# Design review: a minibinder against a Verrucomicrobiota cupin protein

A phenylalanine on a β-strand marks this site on the target, a cupin type-2 domain-containing protein from Verrucomicrobiota. The binder is a helical protein of 91 residues. All structures and outcomes described here are computed predictions that no experiment has verified.

Target sequence: MKRNLDEIPWQERRSPKGRYHLFQKEISLALGGKKDVGRWGGGHPFDVTLVRIPPGAVNWPLHAHAAQWELYGVQEGNGRVRMGEERWEVVSGDWFLAKPQEAHQIENPGPGDLLLLVVSNHPEADVTFYPTSGKFFLKPERKIVRESPLSYYDGEE

Starting binder: GSDEERKEYQKQIQSLIEQNQELVEEQAKTNDSAKSSQLVQRASRNADEAMDLVDEAERKGIDLEILNEMLRSAYKMVNKMVKRLFKILAQ

Here is the predicted structure of the unmutated complex.
């Protein structure tokens, strides 16, 4: 199976208040991949997307993965990347890697679109932490949770 | 003047850095992931506030060299705390 990028639709992702906004082409899914179904559900081992961030927008809330690696290649435009304590200006042709446990976020200061090729491994299970909200996103279950201060035996006796 | 305004931003950001130093120390005393994640959230909010101050200073045309160094320091503590949280979660 093969696909041309022209055959893969842009899918818009926009937060309710509009702070986070991007368009993506899910290349691995278009080629028959599956996300968040676990290894035994036939999930693909890596994910490839083309991401377009419009001027003034941010891709996702600041976040870090327990296990996932994300490789970014700037195809077009300019961006500002937070990677841990670092803040980088990036331009077309730059590549960078978000390693597990590194909180990261990408924004487009403009004036044109920021186009990224994003490649990530697809671990059997992962936990994403969002430092700003204190939330966790659990994969493959796709549940958003916050922890309560509980002891091991609470509720067991 | 502009120099006086920059020093006022420095003072506000320094206060946020000092709060984050205390949060790092508090996190080091616990292996409870729920408490640890709450401490990271507080530190992250402090660093985000520092970033808002730097962005405001930028709009006023204030020299950002020192302010950006301080902002890096605030997020360095958040990054350290995020890594410790993941270490706790992996136990």
């Amino acid at each position: 199976m093969k696909r041309n990028l022209d055959e893969i639709p842009w899918q818009e992702r926009r937060s309710p208040k509009g702070r986070y906004h991007l368009f993506q082409k899910e290349i691995s899914l278009a080629l028959g991949g599956k996300k968040d179904v676990g290894r035994w559900g036939g999930g693909h081992p890596f994910d490839v997307t083309l991401v377009r961030i419009p001027p003034g927008a941010v891709n996702w809330p600041l976040h870090a993965h327990a296990a996932q690696w994300e490789l970014y290649g700037v195809q077009e435009g300019n961006g500002r990347v937070r990677m841990g304590e670092e803040r980088w200006e990036v331009v077309s042709g730059d590549w960078f890697l978000a390693k597990p446990q590194e909180a990261h976020q990408i924004e487009n200061p403009g004036p044109g679109d920021l186009l990224l090729l994003v490649v990530s491994n697809h671990p059997e299970a992962d936990v994403t932490f969002y430092p700003t909200s204190g939330k966790f996103f659990l994969k493959p279950e796709r549940k958003i949770v916050r922890e309560s201060p509980l002891s091991y035996y609470d509720g067991e006796e | 003047g502009s120099d006086e305004e920059r020093k006022e931003y420095q003072k506000q950001i320094q206060s946020l850095i000092e709060q984050n130093q205390e949060l790092v120390e508090e996190q080091a005393k616990t292996n409870d992931s729920a408490k640890s994640s709450q401490l990271v959230q507080r530190a992250s909010r402090n660093a985000d506030e520092a970033m808002d101050l730097v962005d405001e200073a930028e709009r006023k045309g204030i020299d950002l060299e020192i302010l950006n160094e301080m902002l890096r320091s605030a997020y360095k503590m958040v990054n350290k705390m995020v890594k410790r949280l993941f270490k706790i979660l992996a136990q």

That phenylalanine, Phe129, meets Ser37 and Val40 of binder helix 2, and Leu85 and Phe86 of helix 3. Helix 2 also follows the target's Pro131–Ser133 and Glu147–Pro149 loops, while helix 3 passes target Arg82, Glu85 and Glu86. Each variant makes replacements in the reference, the best binder so far, and is compared with it.

## 1. p.Leu89Arg

With p.Leu89Arg in helix 3, the binder is predicted to bind much better. Leucine only grazes target Phe136, whereas arginine lies against the ring and forms a salt bridge with target Glu147. Its long stem and charged tip appear to suit an aromatic residue beside an acid. Binder Ala34 also gains contact with target Ser148. This variant becomes the reference.

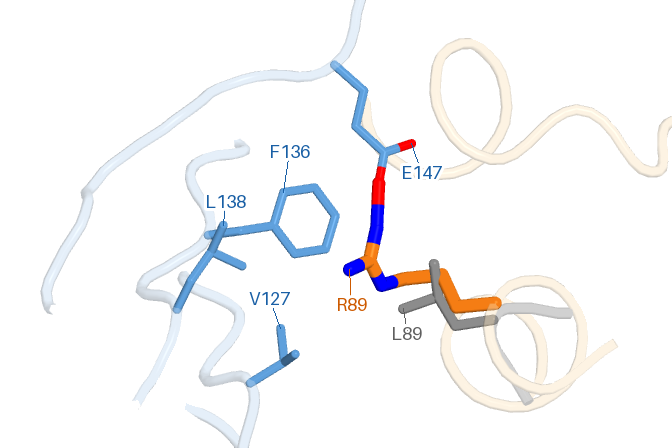
The p.Leu89Arg replacement, with the old side chain gray, the new one orange, and target Val127, Phe136, Leu138 and Glu147 blue. These views use one predicted model apiece and draw its polar contacts as dashes; the discussion ignores those that don't recur across predictions.

## 2. p.Arg89Glu

The charge reversal p.Arg89Glu is predicted to bind much worse. Arginine pairs with target Glu147, which glutamate would probably repel, although the variant cannot be placed reliably on the target. Arg89 stays.

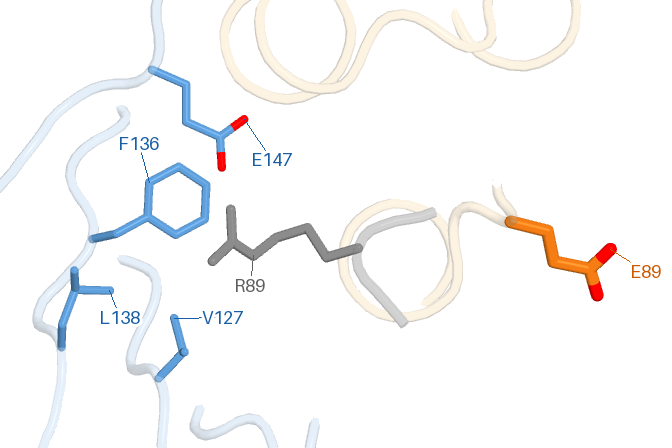
The p.Arg89Glu variant laid onto the earlier design's pose, near target Phe136 and Glu147.

## 3. p.Phe86Tyr

Adding a hydroxyl in helix 3 through p.Phe86Tyr makes predicted binding worse. Either ring nestles among target Ala64, His65, Ala66, Gln101 and Phe129, and tyrosine adds hydrogen bonds to the backbone of Ala64, Val127 and Phe129. The contacts do not explain the loss; perhaps burying the hydroxyl costs more than those bonds return. Phe86 is retained.

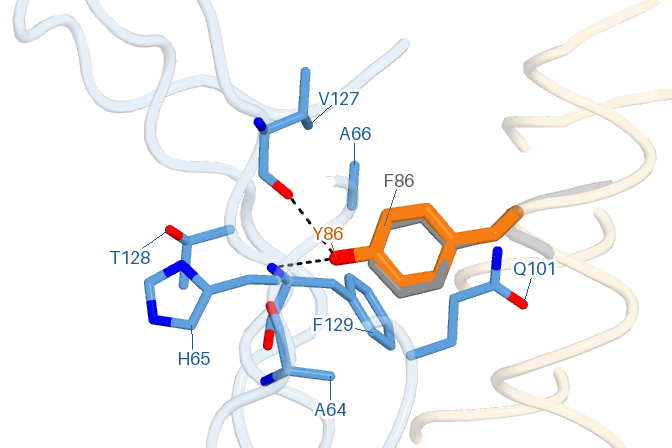
The p.Phe86Tyr replacement among target Ala64, His65, Gln101, Val127 and Phe129.

## 4. p.Arg89Thr

The p.Arg89Thr variant is predicted to bind much worse and is dropped. Threonine makes no lasting contact with the target. Short and uncharged, it seems unable to reach target Phe136 or to replace the salt bridge with Glu147.

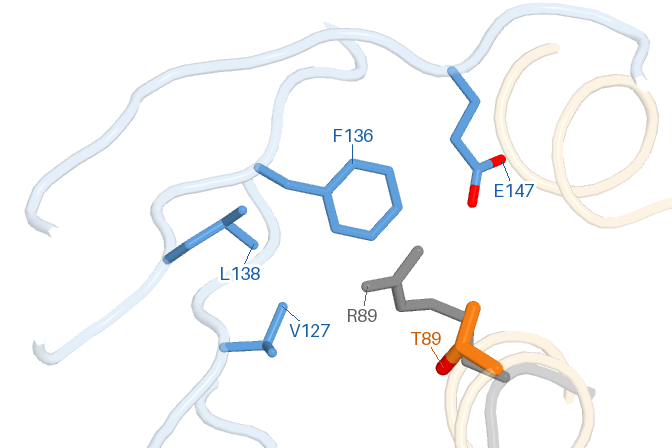
The p.Arg89Thr replacement, with target Phe136 and Glu147.

## 5. p.Val54Trp/p.Phe86Tyr

Together, p.Val54Trp/p.Phe86Tyr give much worse predicted binding, and the bound arrangement becomes uncertain. Binder Val54, in helix 2, has no stable target partner, so a bulky tryptophan might disturb the binder's own packing. That could add to the cost of tyrosine beside target Phe129, but tryptophan is not tested alone. Neither is kept.

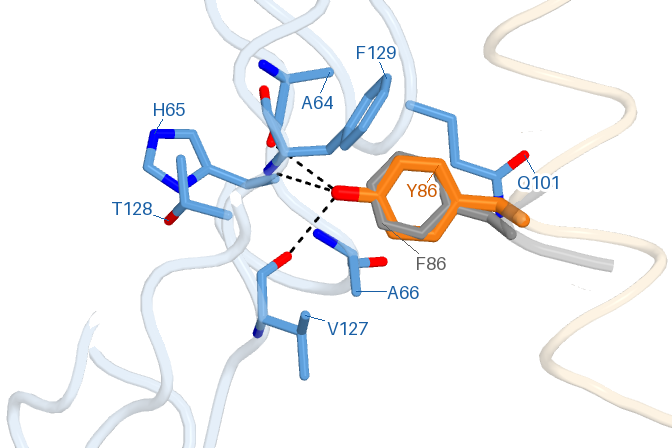
The p.Phe86Tyr replacement, with target Ala64, His65, Ala66 and Phe129.

## 6. p.Gln41Asp/p.Arg89Lys

The pair p.Gln41Asp/p.Arg89Lys is predicted to bind much worse, with no dependable model of the complex. In the reference, Gln41 of helix 2 hydrogen-bonds to the backbone of target Thr132 and Ser133. Aspartate is shorter and lacks the amide donor, while lysine keeps the charge of binder Arg89 without its flat guanidinium group. Either could matter, and the reference stands.

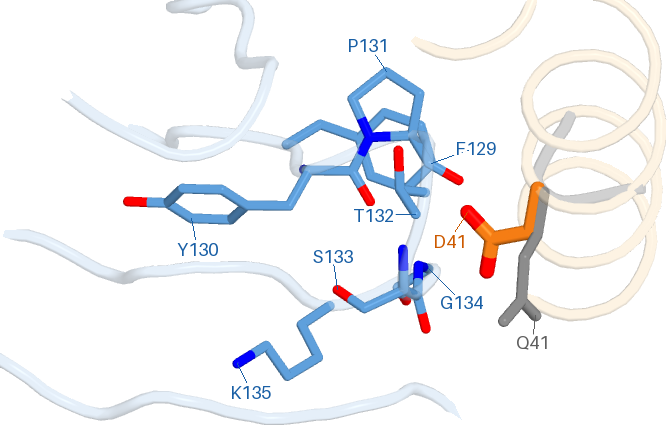
The p.Gln41Asp replacement laid onto the earlier design's pose, beside target Thr132, Ser133 and Gly134.

## 7. p.Ser33Tyr/p.Leu71Met

Predicted binding is much worse for p.Ser33Tyr/p.Leu71Met, which is set aside. Ser33 in helix 2 hydrogen-bonds to target Glu147, and Leu71 in helix 3 only brushes target Arg82 and Arg87. Tyrosine may be too large for the serine's role, but the variant's placement is uncertain and the effects cannot be separated.

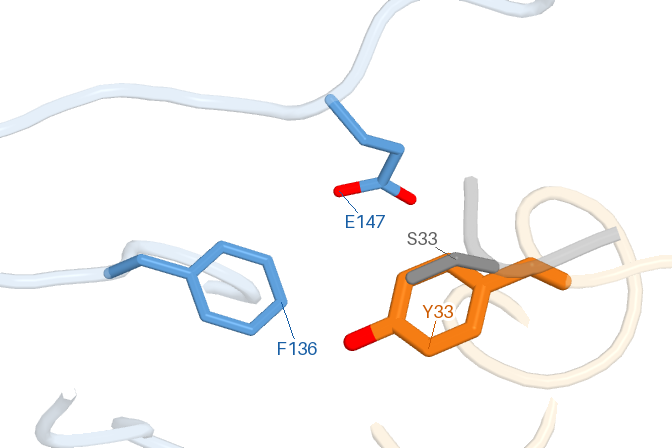
The p.Ser33Tyr replacement near target Phe136 and Glu147.

## 8. p.Lys83Ile

A binder carrying p.Lys83Ile in helix 3 is predicted to bind much worse, and no trustworthy pose emerges. Lysine makes only marginal contact with target Gln101, which does not account for so large a loss. Lys83 remains.

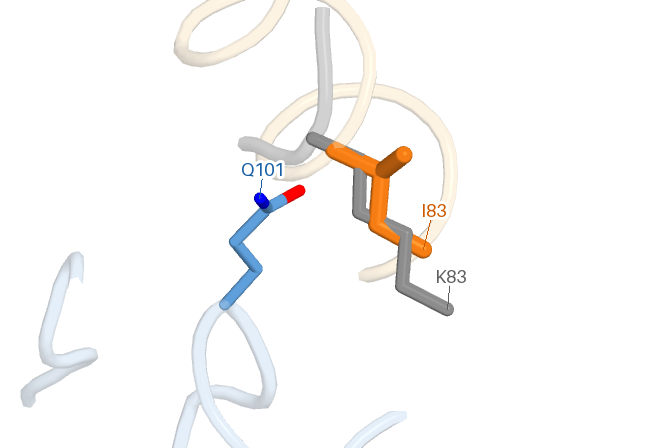
The p.Lys83Ile replacement beside target Gln101.

## 9. p.Val82Ile

The p.Val82Ile variant, in helix 3, is predicted to bind better and becomes the reference. Isoleucine keeps valine's contact with target Phe129 and also reaches Pro131, suggesting that the extra carbon fills nonpolar space. Elsewhere, the target's Arg82 gains a salt bridge with binder Asp48, contact with Met51 and a hydrogen bond with Tyr75, which may contribute.

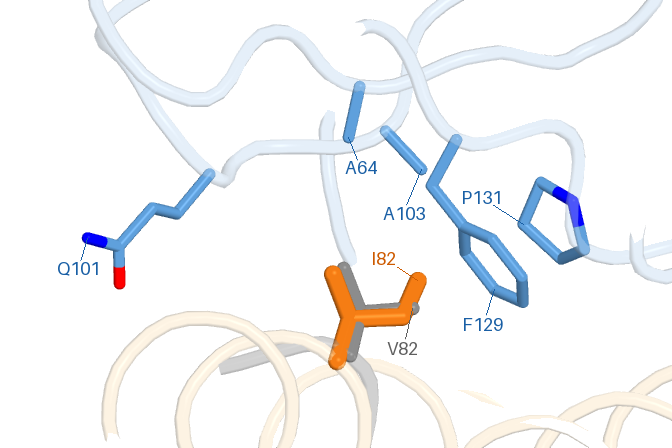
The p.Val82Ile replacement, with target Ala64, Phe129 and Pro131.

## 10. p.Arg72Phe/p.Arg89Met

With p.Arg72Phe/p.Arg89Met, both in helix 3, the design is predicted to bind much worse. Phenylalanine rests against target Glu85 and Glu86, and methionine against Phe136, but the salt bridges to Glu85, Glu86 and Glu147 disappear. Nonpolar contact seems a poor substitute for charge pairing here. Binder Asn79 also loses its hydrogen bond to the target's Gly84 backbone, and binder Ile82 leaves Phe129. Both arginines stay.

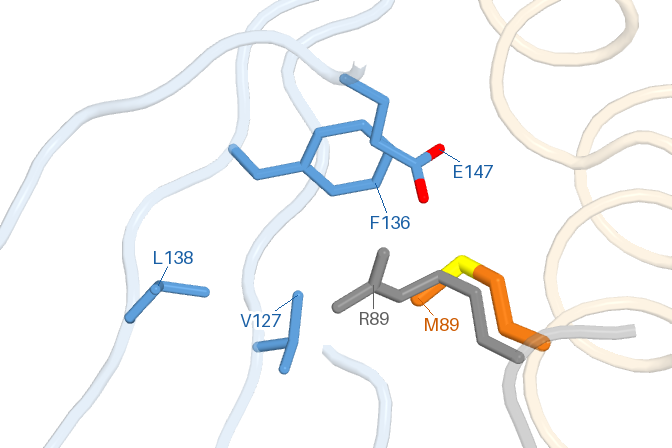
The p.Arg89Met replacement near target Phe136 and Glu147.

## 11. p.Tyr75Asp

In helix 3, p.Tyr75Asp worsens predicted binding. Tyrosine lies across target Arg82 and Glu85 and hydrogen-bonds to Arg82; aspartate instead forms salt bridges with Arg82 and Arg87. Meanwhile, binder Met51 parts from target Arg82, and binder Arg72 loses its packing against Glu85 and its bridge to Glu86. The new ion pairs apparently fail to offset these losses, so the replacement is discarded.

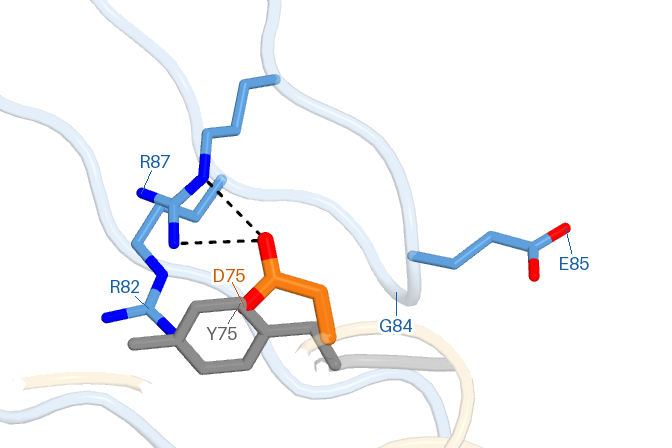
The p.Tyr75Asp replacement among target Arg82, Glu85 and Arg87.

## 12. p.Arg72Asp/p.Arg89Leu

The combination p.Arg72Asp/p.Arg89Leu is predicted to bind much worse. Aspartate gives up target Glu85 and Glu86 to pair with target Arg82, which loses binder Asp48 and Met51. Leucine retains target Phe136 but forfeits Glu147, a likely cost given variant 1. A new hydrogen bond from binder Asn79 to the target's Ala103 backbone seems insufficient compensation. The reference is unchanged.

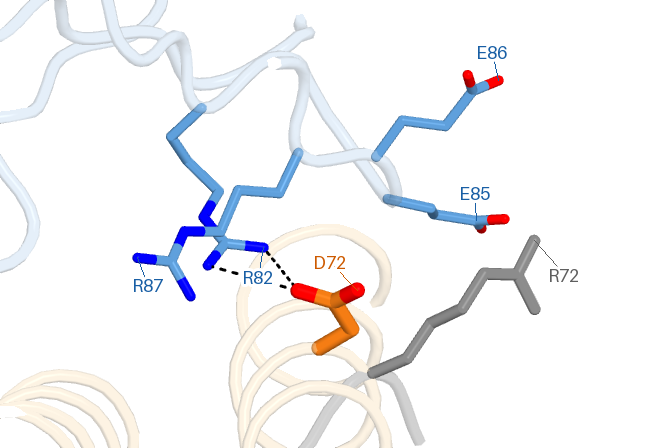
The p.Arg72Asp replacement, with target Arg82, Glu85, Glu86 and Arg87.

## 13. p.Ala34Ile/p.Arg72Val

Much worse binding is predicted for p.Ala34Ile/p.Arg72Val. In helix 2, isoleucine still meets target Glu147, Ser148 and Pro149, but the hydrogen bond from the binder backbone to Glu147 is gone. Valine hardly reaches target Glu85 and cannot form arginine's salt bridges. Binder Asp48 and Met51 again lose target Arg82. Either replacement could be responsible, and neither goes forward.

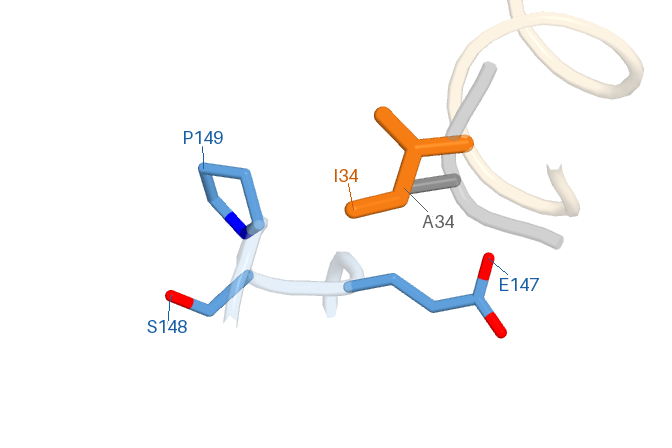
The p.Ala34Ile replacement beside target Glu147, Ser148 and Pro149.

## 14. p.Arg72Tyr

On its own, p.Arg72Tyr is predicted to bind worse. Tyrosine stays against target Glu85 but loses the salt bridges to Glu85 and Glu86, and binder Lys76 also leaves Glu85. This suggests that the acidic patch prefers a positive partner. Arg72 is kept.

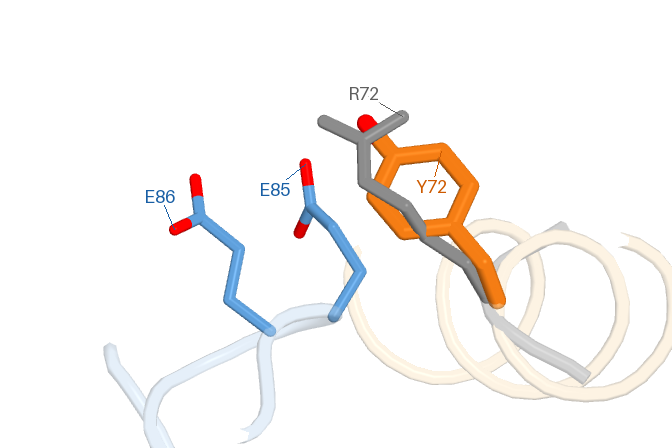
The p.Arg72Tyr replacement near target Glu85 and Glu86.

## 15. p.Tyr75Phe/p.Asn79Gln

With p.Tyr75Phe/p.Asn79Gln in helix 3, the binder is predicted to bind better. Phenylalanine gives up the hydrogen bond to target Arg82 but covers Arg87 as well as Arg82 and Glu85. The longer glutamine trades asparagine's hydrogen bonds with target Gly84 and Glu85 for bonds to the backbone of Gln101 and Ala103, lying along Gly84, Glu85 and Glu102.

Binder Asp55 and Glu58 gain salt bridges with target Arg80, though Glu58 also nears the like-charged target Glu89. Packing is lost between binder Met51 and target Arg82, and between binder Arg72 and target Glu85. Neither replacement can be credited alone, and both enter the reference.

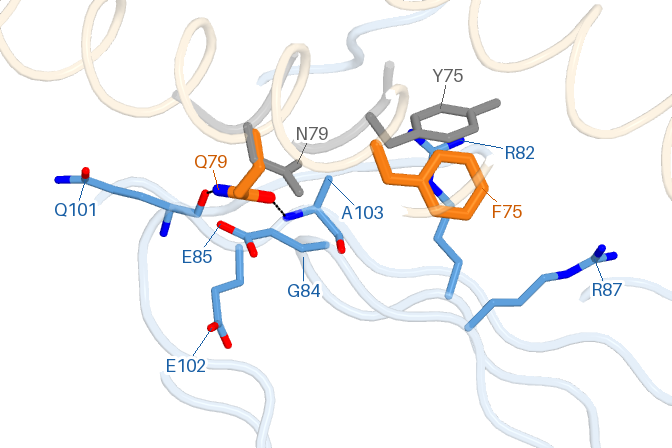
The p.Tyr75Phe/p.Asn79Gln replacements, with target Arg82, Glu85, Arg87, Gln101 and Ala103.

## 16. p.Ala34Leu/p.Asp55Tyr

The helix 2 pair p.Ala34Leu/p.Asp55Tyr is predicted to bind much worse and is not adopted. Leucine preserves the backbone hydrogen bond to target Glu147 but fits against only Pro149 of that loop. Tyrosine exchanges salt bridges with target Arg80 and Arg87 for hydrogen bonds to Arg87 and Glu107. Binder Ser37 also loses target Phe136. Poorer loop fit and lost charge pairing are both plausible causes.

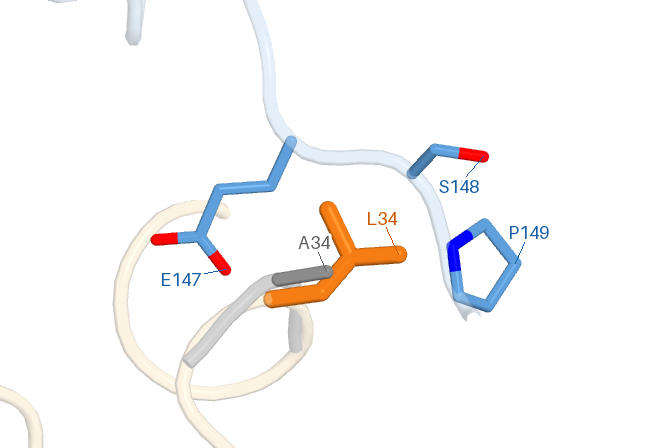
The p.Ala34Leu replacement beside target Glu147, Ser148 and Pro149.

## 17. p.Ala47Lys

Introducing p.Ala47Lys into helix 2 makes predicted binding much worse. Alanine scarcely meets target Arg82, while lysine brings a positive charge close to it. Repulsion may shift the helix: although binder Met51 regains Arg82, binder Asp48 loses its hydrogen bond to target Thr132, and Asp55 and Glu58 their bridges to target Arg80. Ala47 stays.

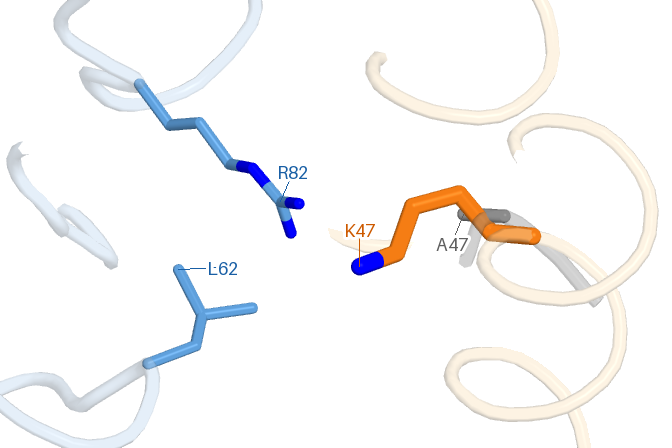
The p.Ala47Lys replacement, with target Leu62 and Arg82.

## The resulting design and what the target favors

The best design is variant 15, carrying p.Tyr75Phe/p.Asn79Gln/p.Val82Ile/p.Leu89Arg. It is predicted to bind much better than the start, with a confidently modelled interface.

Final binder: GSDEERKEYQKQIQSLIEQNQELVEEQAKTNDSAKSSQLVQRASRNADEAMDLVDEAERKGIDLEILNEMLRSAFKMVQKMIKRLFKIRAQ

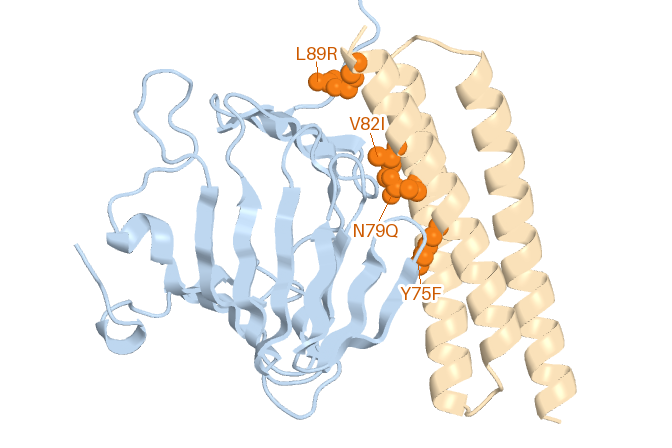
The final complex, with the target pale blue, the binder pale orange and side chains that differ from the start as orange spheres.

The predictions favor a nonpolar center around target Phe129, supplied by binder Val40, Ile82, Leu85 and Phe86. Beside it, binder Arg89 gives the clearest gain, spanning target Phe136 and Glu147. Around the edge they favor complementary charges: binder Arg72 facing target Glu86, and binder Asp48, Asp55 and Glu58 facing target Arg80, Arg82 and Arg87, though none of these binder acids is tested alone.

The favored design also keeps small residues at binder positions 33 and 34 against the target's Glu147 loop, glutamines at 41 and 79 to reach the target backbone, and an aromatic ring at 75. The predictions argue against a short or acidic side chain at binder position 89, a ring hydroxyl at 86, lysine at 47, isoleucine at 83 and loss of the positive charge at 72. They also caution against judging a replacement by its new polar bonds, since binder Tyr86 and Asp75 each gain some and are still predicted to bind worse.